# Tuning a nanobody against a Neobacillus SCP2 domain-containing protein

Starting nanobody: QVQLQESGGGLVQAGGSLRLSCTTSGFTLKNTFNSWFRQAPGEEREFVGAITSGRGYTDYADSVKGRFTISRDNAKNTFYLQMNSLKTEDTAVYYCAKWQYPFYGGEFINRYYWGQGTQVTVSS

Target, an SCP2 domain-containing protein from Neobacillus, or possibly one domain of it: MIMIEILSKFVQALEHQAHVLPLIRKTDLQLHLEVNDQTAVLVFHNGEIFIKPDAVNQLTRFKISGTKDSFKLLLEGKEKLRKLERTGRLEVIAPLRTTLLLESIFYLTRPDDYLEKII

In silico complex, binder last:
Amino acid sequence: MIMIEILSKFVQALEHQAHVLPLIRKTDLQLHLEVNDQTAVLVFHNGEIFIKPDAVNQLTRFKISGTKDSFKLLLEGKEKLRKLERTGRLEVIAPLRTTLLLESIFYLTRPDDYLEKII
Amino acid sequence: QVQLQESGGGLVQAGGSLRLSCTTSGFTLKNTFNSWFRQAPGEEREFVGAITSGRGYTDYADSVKGRFTISRDNAKNTFYLQMNSLKTEDTAVYYCAKWQYPFYGGEFINRYYWGQGTQVTVSS
Repeated sequence: MIMIEILSKFVQALEHQAHVLPLIRKTDLQLHLEVNDQTAVLVFHNGEIFIKPDAVNQLTRFKISGTKDSFKLLLEGKEKLRKLERTGRLEVIAPLRTTLLLESIFYLTRPDDYLEKII
Repeated sequence: QVQLQESGGGLVQAGGSLRLSCTTSGFTLKNTFNSWFRQAPGEEREFVGAITSGRGYTDYADSVKGRFTISRDNAKNTFYLQMNSLKTEDTAVYYCAKWQYPFYGGEFINRYYWGQGTQVTVSS
């Protein structure tokens, strides 16, 4: 499934991005990602980032919903979260401060750049 | 091959305790979400709880919070479910499962690895 593939590349890149790690060091949140009929939960906890199945926990405060193509742009760091929201390509349910933090994390993480370096 | 094997199931009286183990054989999986599920006859398989292999993030179903504890021993490729204050409604087949993420090495595998299940029966 392409959504899990893209998300896994993002998480792998994020764990090795020195310039992004200070943003997530004290972040403790769960982000529900809804792509058409598919869901995943991205967890930031104690400096660790991982993906859990949606069926594991239903209590999420923050959600991003949209199309596969829009999520690809977001997770590959090619477009800013708030621009995707303003243009109606993604729906974001989160406070502004959380949305700005997520935008910085997603935009500064370049999974293709990271994977090219280790390949 | 990666195989999971549960142990520690059995018959126990209500109010009692039981400890389940899940041991992984074969290749060592890194960065896993190590989970317990259970299934009573005629019901859907339900999530019980989980622990990450990394920093030990834990999550539990509301029905077991405060009674069940998950722990892991990464060196032994084993994780555990300590069940205290057992109730008759905890009677089920308990399964362990692992989900490995993120993907490494150019192959992207999005699947759970499942154990065979162990019966837990709580009598009143």

All structures here were computed, so every effect on binding is a prediction, not a measurement. Numbering runs sequentially along each chain, with no antibody scheme.

The starting nanobody lay across the target's strands and a helix. Its Phe33 (CDR1), Thr52 and Tyr57 (CDR2) and Tyr101 (CDR3) gathered around target Phe50. Binder Arg55 hydrogen-bonded to target Asn46 and Glu48, binder Asp59 formed a salt bridge with target Lys52, and binder Trp99 rested on target Pro53. Further along, CDR3 met the target helix at Ile4, Ser8, Lys9 and Gln12.

Each step added mutations to the template, the best design so far, and was compared with it.

## CDR2 and CDR1 on the strands

Step 1 combined G54R and Y57F, and the modelled interaction got weaker. Binder Gly54 had grazed target Glu48, while binder Tyr57 had hydrogen-bonded to target Gln30 and Lys52. Arginine added bulk and phenylalanine lacked the hydroxyl, but without a reliable pose neither could be singled out.

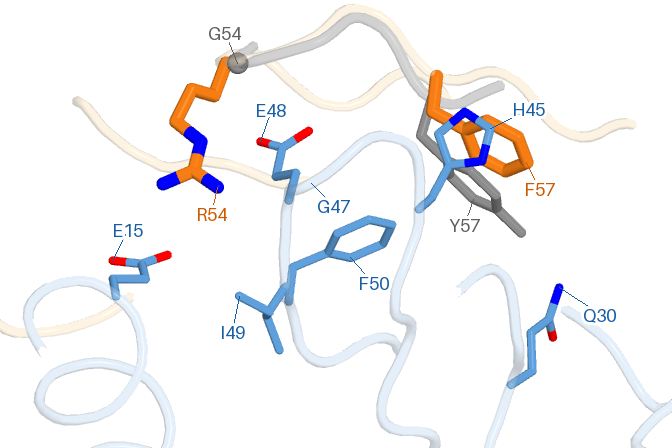
Y57F and G54R laid onto the earlier pose, with old side chains gray, new ones orange and target residues, including Gln30, Glu48 and Phe50, blue. Only one of the repeated predictions is pictured each time, with dashes for its possible hydrogen bonds; the text goes by what most predictions agree on, which may be fewer bonds.

In step 2, T52N and G56S left predicted binding about the same. Binder Asn52 lay against target Phe50 as threonine had, and position 56 still had no lasting contact. The nanobody shifted, losing its Arg55 hydrogen bonds but bringing its Tyr104 onto target Lys9, perhaps an even trade. The template was unchanged.

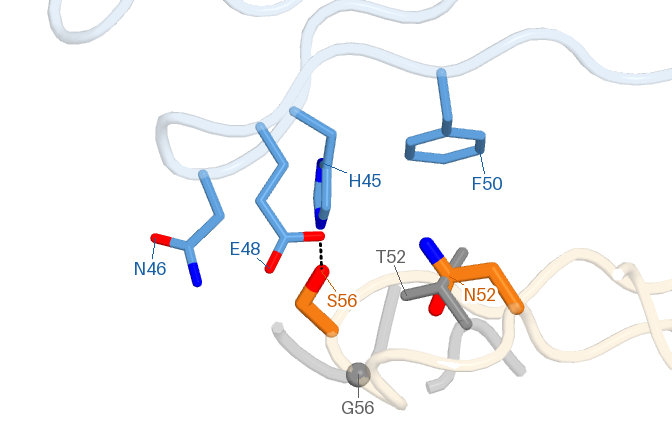
T52N and G56S beside target His45, Asn46, Glu48 and Phe50.

With N31H and F33W, step 3 was predicted to bind more tightly. Binder His31 brushed target Glu15, where asparagine had lacked a steady partner. In a shifted pose, binder Trp33 kept the packing on target Phe50, Lys52 and Pro53, gave up Val56 and hydrogen-bonded to the Ile51 backbone. Tryptophan's broader ring and NH donor may suit an exposed strand, though neither mutation was tested alone. Both entered the template.

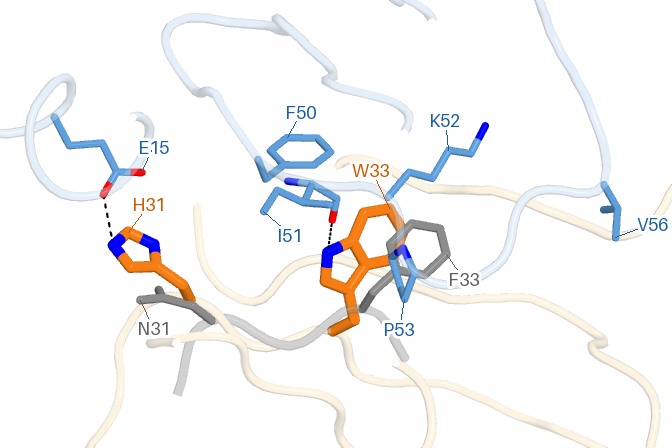
F33W and N31H with target Glu15, Phe50, Ile51 and Pro53.

## CDR3 and the CDR2 patch

Step 4, Y57W with F108G, weakened the modelled interaction. Binder Tyr57 had covered target Val43, His45 and Phe50, and binder Phe108 had leaned on target Ile4. The variant could not be placed with confidence, so crowding by the larger ring and loss of the helix contact were only possibilities.

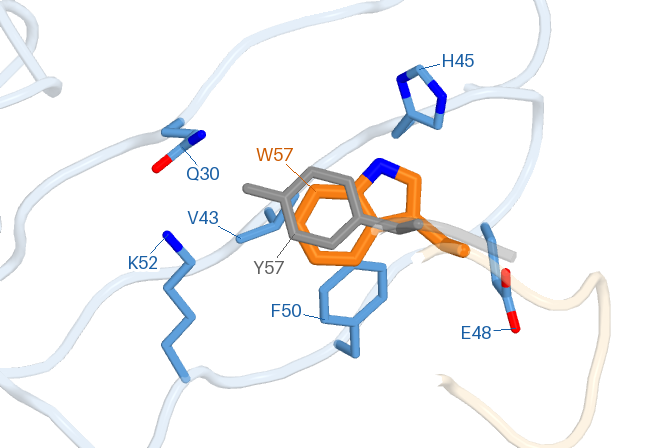
Y57W among target Gln30, Val43, His45 and Phe50.

G106Y and I109R, in step 5, made no appreciable difference to predicted binding. Neither position engaged the target steadily before or after, which may be why such different side chains were tolerated. Elsewhere, binder Phe103 reached target Gln12 while binder Phe108 left target Ile4. Neither mutation was kept.

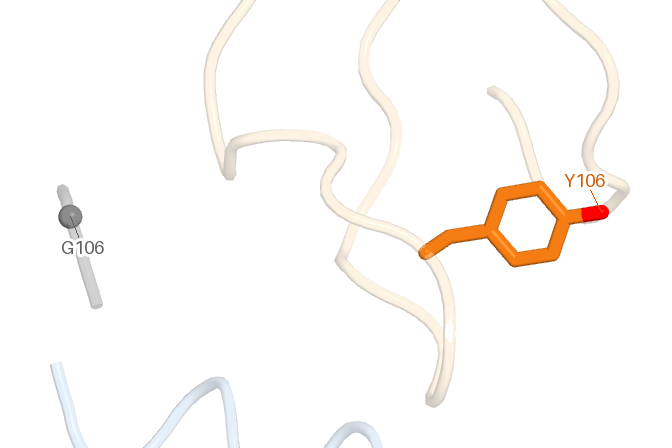
G106Y, with the old binder laid onto the new pose and no target residue near enough to draw.

Step 6 paired T52S with Y57F, and the modelled interaction got stronger. Binder Ser52 stayed against target Phe50. Binder Phe57 still covered target Val43, His45 and Phe50, and packed against Gln30 instead of hydrogen-bonding to it. Binder Trp33 lost its hydrogen bond too, so the contacts did not readily explain the gain. Both mutations were carried forward, and their success cast suspicion on G54R in step 1.

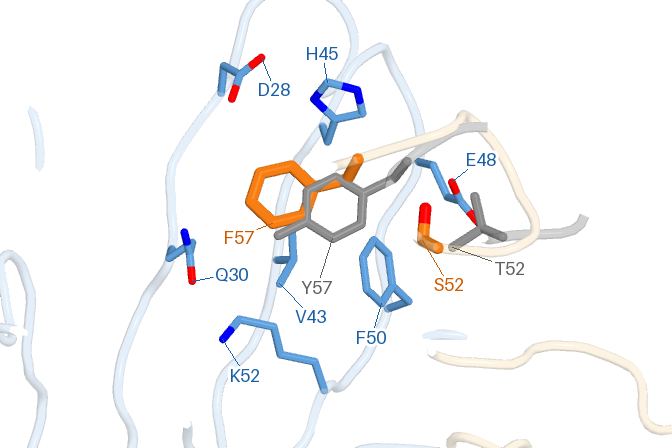
Y57F and T52S with target Gln30, Val43, His45 and Phe50.

## Around target Lys52 and Phe50

The step 7 variant, G54A with D59N, was predicted to bind far more weakly. Binder Asp59 had paired with target Lys52, a salt bridge that neutral asparagine cannot form. Alanine added a methyl group near target Glu48, where the loop may have needed glycine's backbone freedom. No dependable pose emerged to separate these explanations.

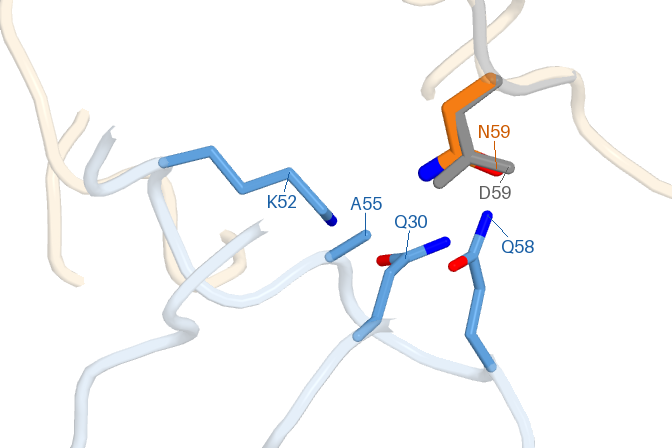
D59N laid onto the earlier pose, near target Gln30, Lys52 and Ala55.

W33E and N110V made the modelled interaction much weaker in step 8. Binder Trp33 had spread over target Phe50, Lys52 and Pro53, whereas binder Asn110 had only skimmed target Met1. The new arrangement was uncertain, but a small, charged glutamate seemed a poor substitute for a broad aromatic face.

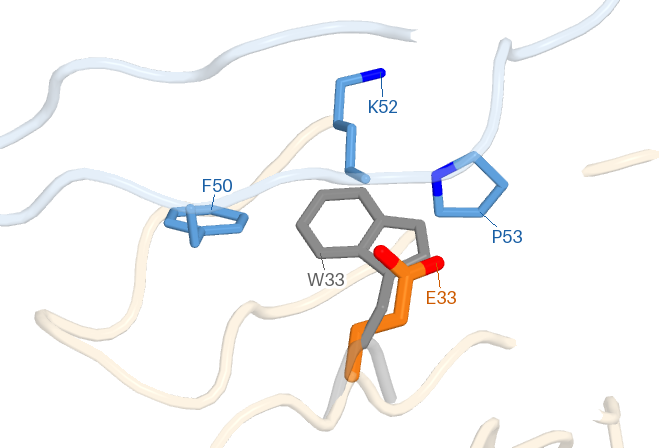
W33E laid onto the earlier pose, against target Phe50, Lys52 and Pro53.

Step 9 brought F57Y and Y101V, and predicted binding weakened sharply. Binder Phe57 had occupied the patch around target Val43, and binder Tyr101 had lain on target Phe50 and Ile51. No trustworthy pose was found. Since earlier templates had accommodated Tyr57, losing the ring at 101 was the likelier cause.

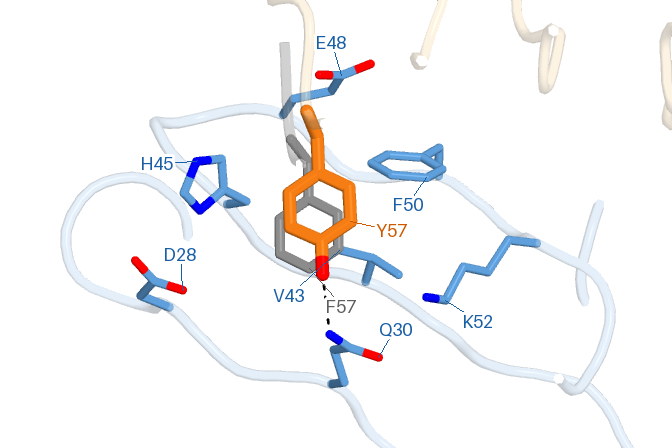
F57Y near target Gln30, Val43, His45 and Phe50.

In step 10, R55T and F57Q gave a far weaker modelled interaction. Binder Arg55 had hydrogen-bonded to the target Asn46 backbone and lain along Glu48. Threonine probably lacked that reach, and glutamine offered no ring for target Val43, His45 and Phe50, although the variant's placement remained unresolved.

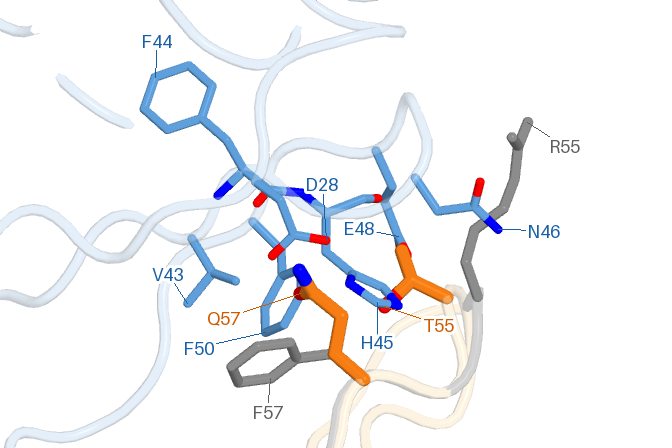
F57Q and R55T laid onto the earlier pose, with target Val43, His45, Asn46 and Glu48.

## The helix face and the strands beside it

Carrying Y104L and F108Q, step 11 was predicted to bind much more weakly. Binder Tyr104 had lightly touched target Gln12, and binder Phe108 had sat on target Ile4. Removing both rings may have stripped cover from the helix or reshaped CDR3, but the pose was too uncertain to tell.

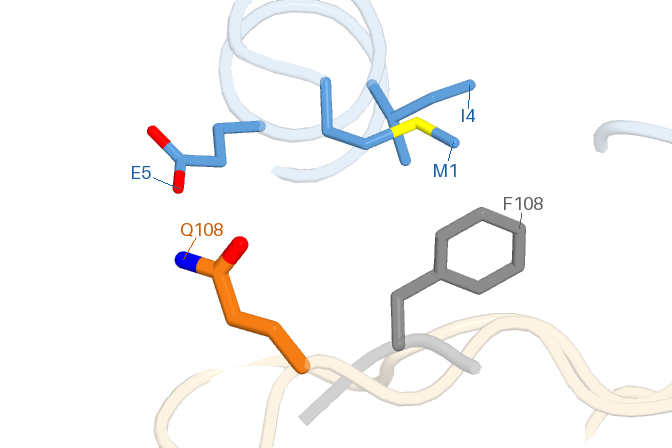
F108Q laid onto the earlier pose, beside target Met1, Ile4 and Glu5.

Step 12 introduced F57P and N110G, which greatly weakened the modelled interaction. Proline removed the aromatic ring from target Val43 and His45 and restricted the CDR2 backbone, while glycine replaced a residue that had scarcely met target Met1. Either could have disturbed a loop, and no convincing pose remained.

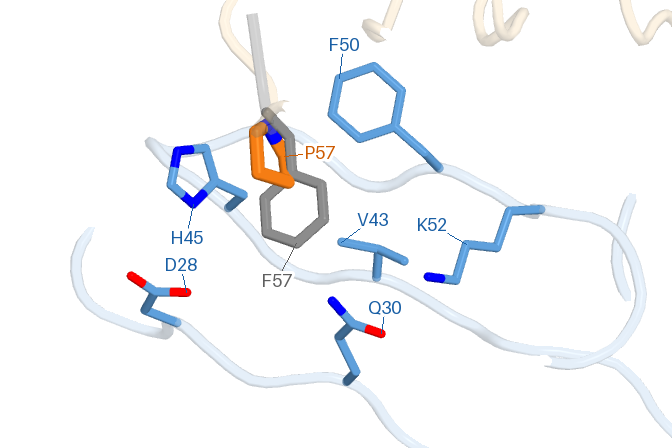
F57P with target Gln30, Val43, His45 and Phe50.

After S52T and P102G in step 13, the nanobody was predicted to bind far more tightly. Locally little changed: binder position 52 still met target Phe50, and 102 still grazed target Ser8. Elsewhere, binder His31 gained a hydrogen bond to the target Ile49 backbone and packing on Phe50, binder Trp33 reached target Val43, and binder Phe57 left target Phe50. A more flexible CDR3 may have let neighbouring loops settle, but threonine could also have contributed. Both mutations joined the template.

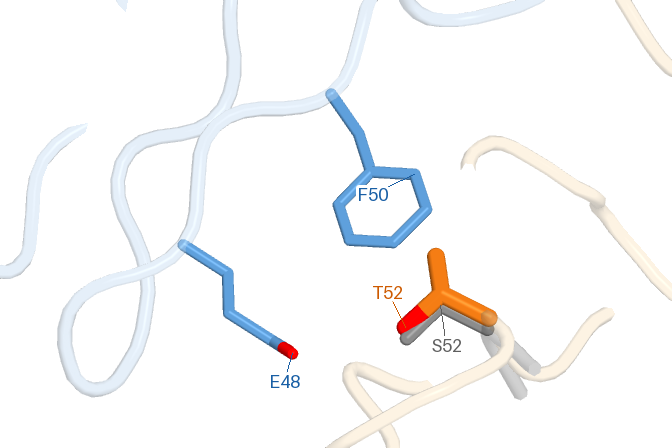
S52T beside target Glu48 and Phe50.

Step 14, T52S with F103Y, left the modelled interaction essentially level. Binder Tyr103 kept phenylalanine's packing on target Glu5 and Lys9, adding a hydrogen bond to Glu5 and, through its backbone, another to Gln12. Binder Ser52 stayed on target Phe50, but the contacts that binder His31 and Trp33 had just gained disappeared, possibly cancelling the benefit. The template stood.

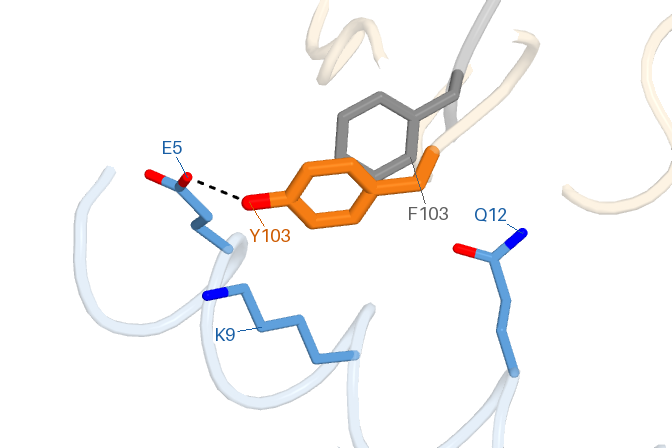
F103Y with target Glu5, Lys9 and Gln12.

## The loops along target Asn46 to Pro53

R55H and W99L, in step 15, made predicted binding far weaker. Binder His55 still touched target Asn46 and Glu48 but made neither of arginine's hydrogen bonds. Binder Leu99 held only target Pro53, where tryptophan had also covered Ile51 and Lys52. CDR1 lost contacts too, suggesting that the smaller side chains loosened the wider fit.

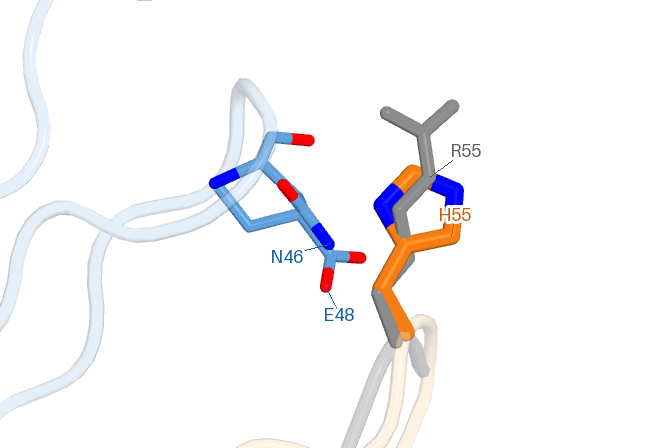
R55H beside target Asn46 and Glu48.

The modelled interaction also got much weaker in step 16, with W33R and G54I. Binder Trp33 had spanned target Val43 and Phe50 through Pro53, and binder Gly54 had sat at the edge of target Glu48. Arginine may have been repelled by target Lys52, and isoleucine may have strained CDR2, but there was no reliable pose to check.

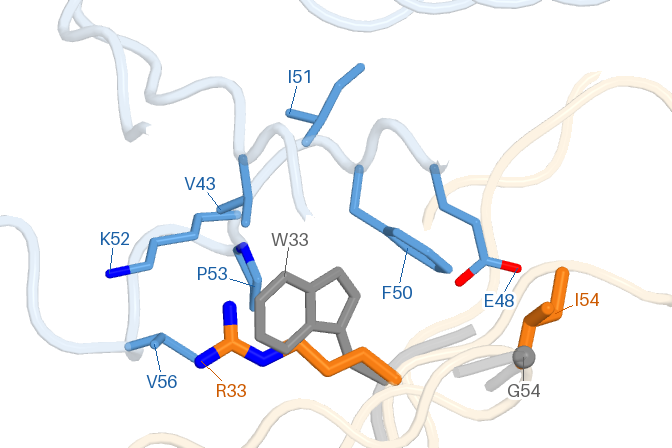
W33R and G54I laid onto the earlier pose, with target Val43, Glu48, Phe50 and Lys52.

Step 17 combined H31F and Y101R and was predicted to bind far more weakly. Binder Phe31 kept the packing on target Phe50 but lost histidine's hydrogen bonds to target Glu15 and the Ile49 backbone. Binder Arg101 preserved tyrosine's packing and hydrogen bond with target Ile51, while binder Trp33 lost some packing. The missing polar ring atoms offered one explanation, and the added charge another.

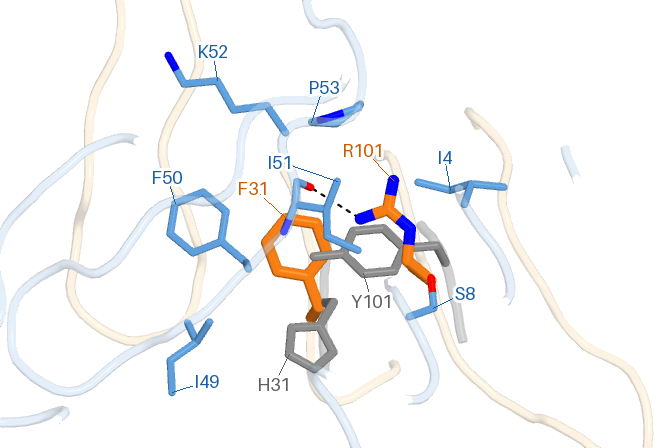
Y101R and H31F with target Ile49, Phe50 and Ile51.

With F57H and G102E, step 18 produced a much weaker modelled interaction. Binder His57 retained target Val43 and His45 but not Lys52, and binder Glu102 merely brushed target Ser8 and Gln12. Binder Trp33 lost packing on target Val43 and Ile51, despite gains elsewhere. A more polar ring at 57, or less flexibility at 102, may have been responsible.

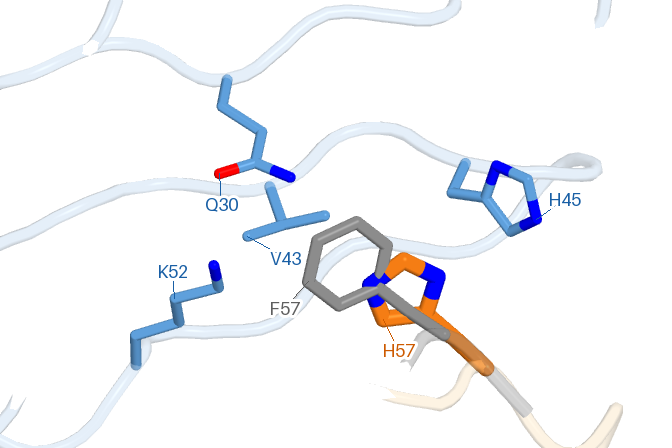
F57H among target Gln30, Val43, His45 and Lys52.

## The whole interface

The step 13 template ranked best overall and was predicted to bind far more tightly than the start. It carried N31H, F33W, Y57F and P102G, with position 52 back at threonine.

Final nanobody: QVQLQESGGGLVQAGGSLRLSCTTSGFTLKHTWNSWFRQAPGEEREFVGAITSGRGFTDYADSVKGRFTISRDNAKNTFYLQMNSLKTEDTAVYYCAKWQYGFYGGEFINRYYWGQGTQVTVSS

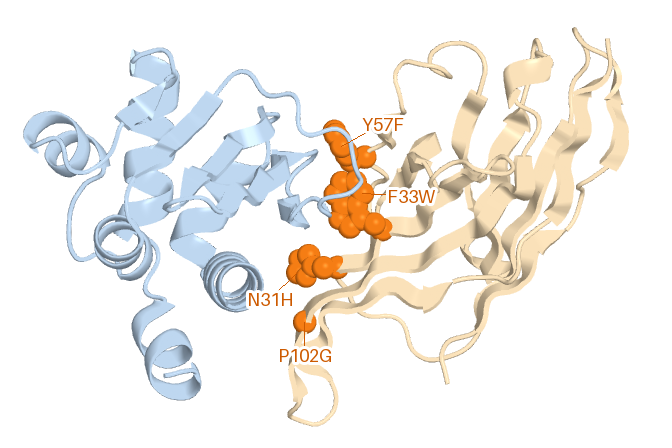
The final complex, with the target pale blue, the binder pale orange and side chains that differ from the start as orange spheres.

The predictions favored aromatic cover over the target's strands: binder Trp33 on target Val43 and Phe50 through Pro53, binder Phe57 on target Val43, His45 and Lys52, and binder Trp99 and Tyr101 around target Ile51. Binder Phe103 and Phe108 covered the helix, and a small threonine or serine at 52 fitted beside target Phe50.

They also favored hydrogen bonds to the target's backbone, supplied by binder His31, Trp33, Arg55 and Tyr101, and complementary charges, with binder Asp59 facing target Lys52 and binder Lys30 facing target Glu15. The best design had glycine at 54 and 102, while 106 and 109 tolerated change without benefit.

Because mutations came in pairs, the warnings remained inferences. The predictions argued against side chains at binder position 54, charges at 33, 101 or 102, neutralizing Asp59, shortening Arg55, removing the polar ring of His31, and trading the interface aromatics for smaller or more polar residues.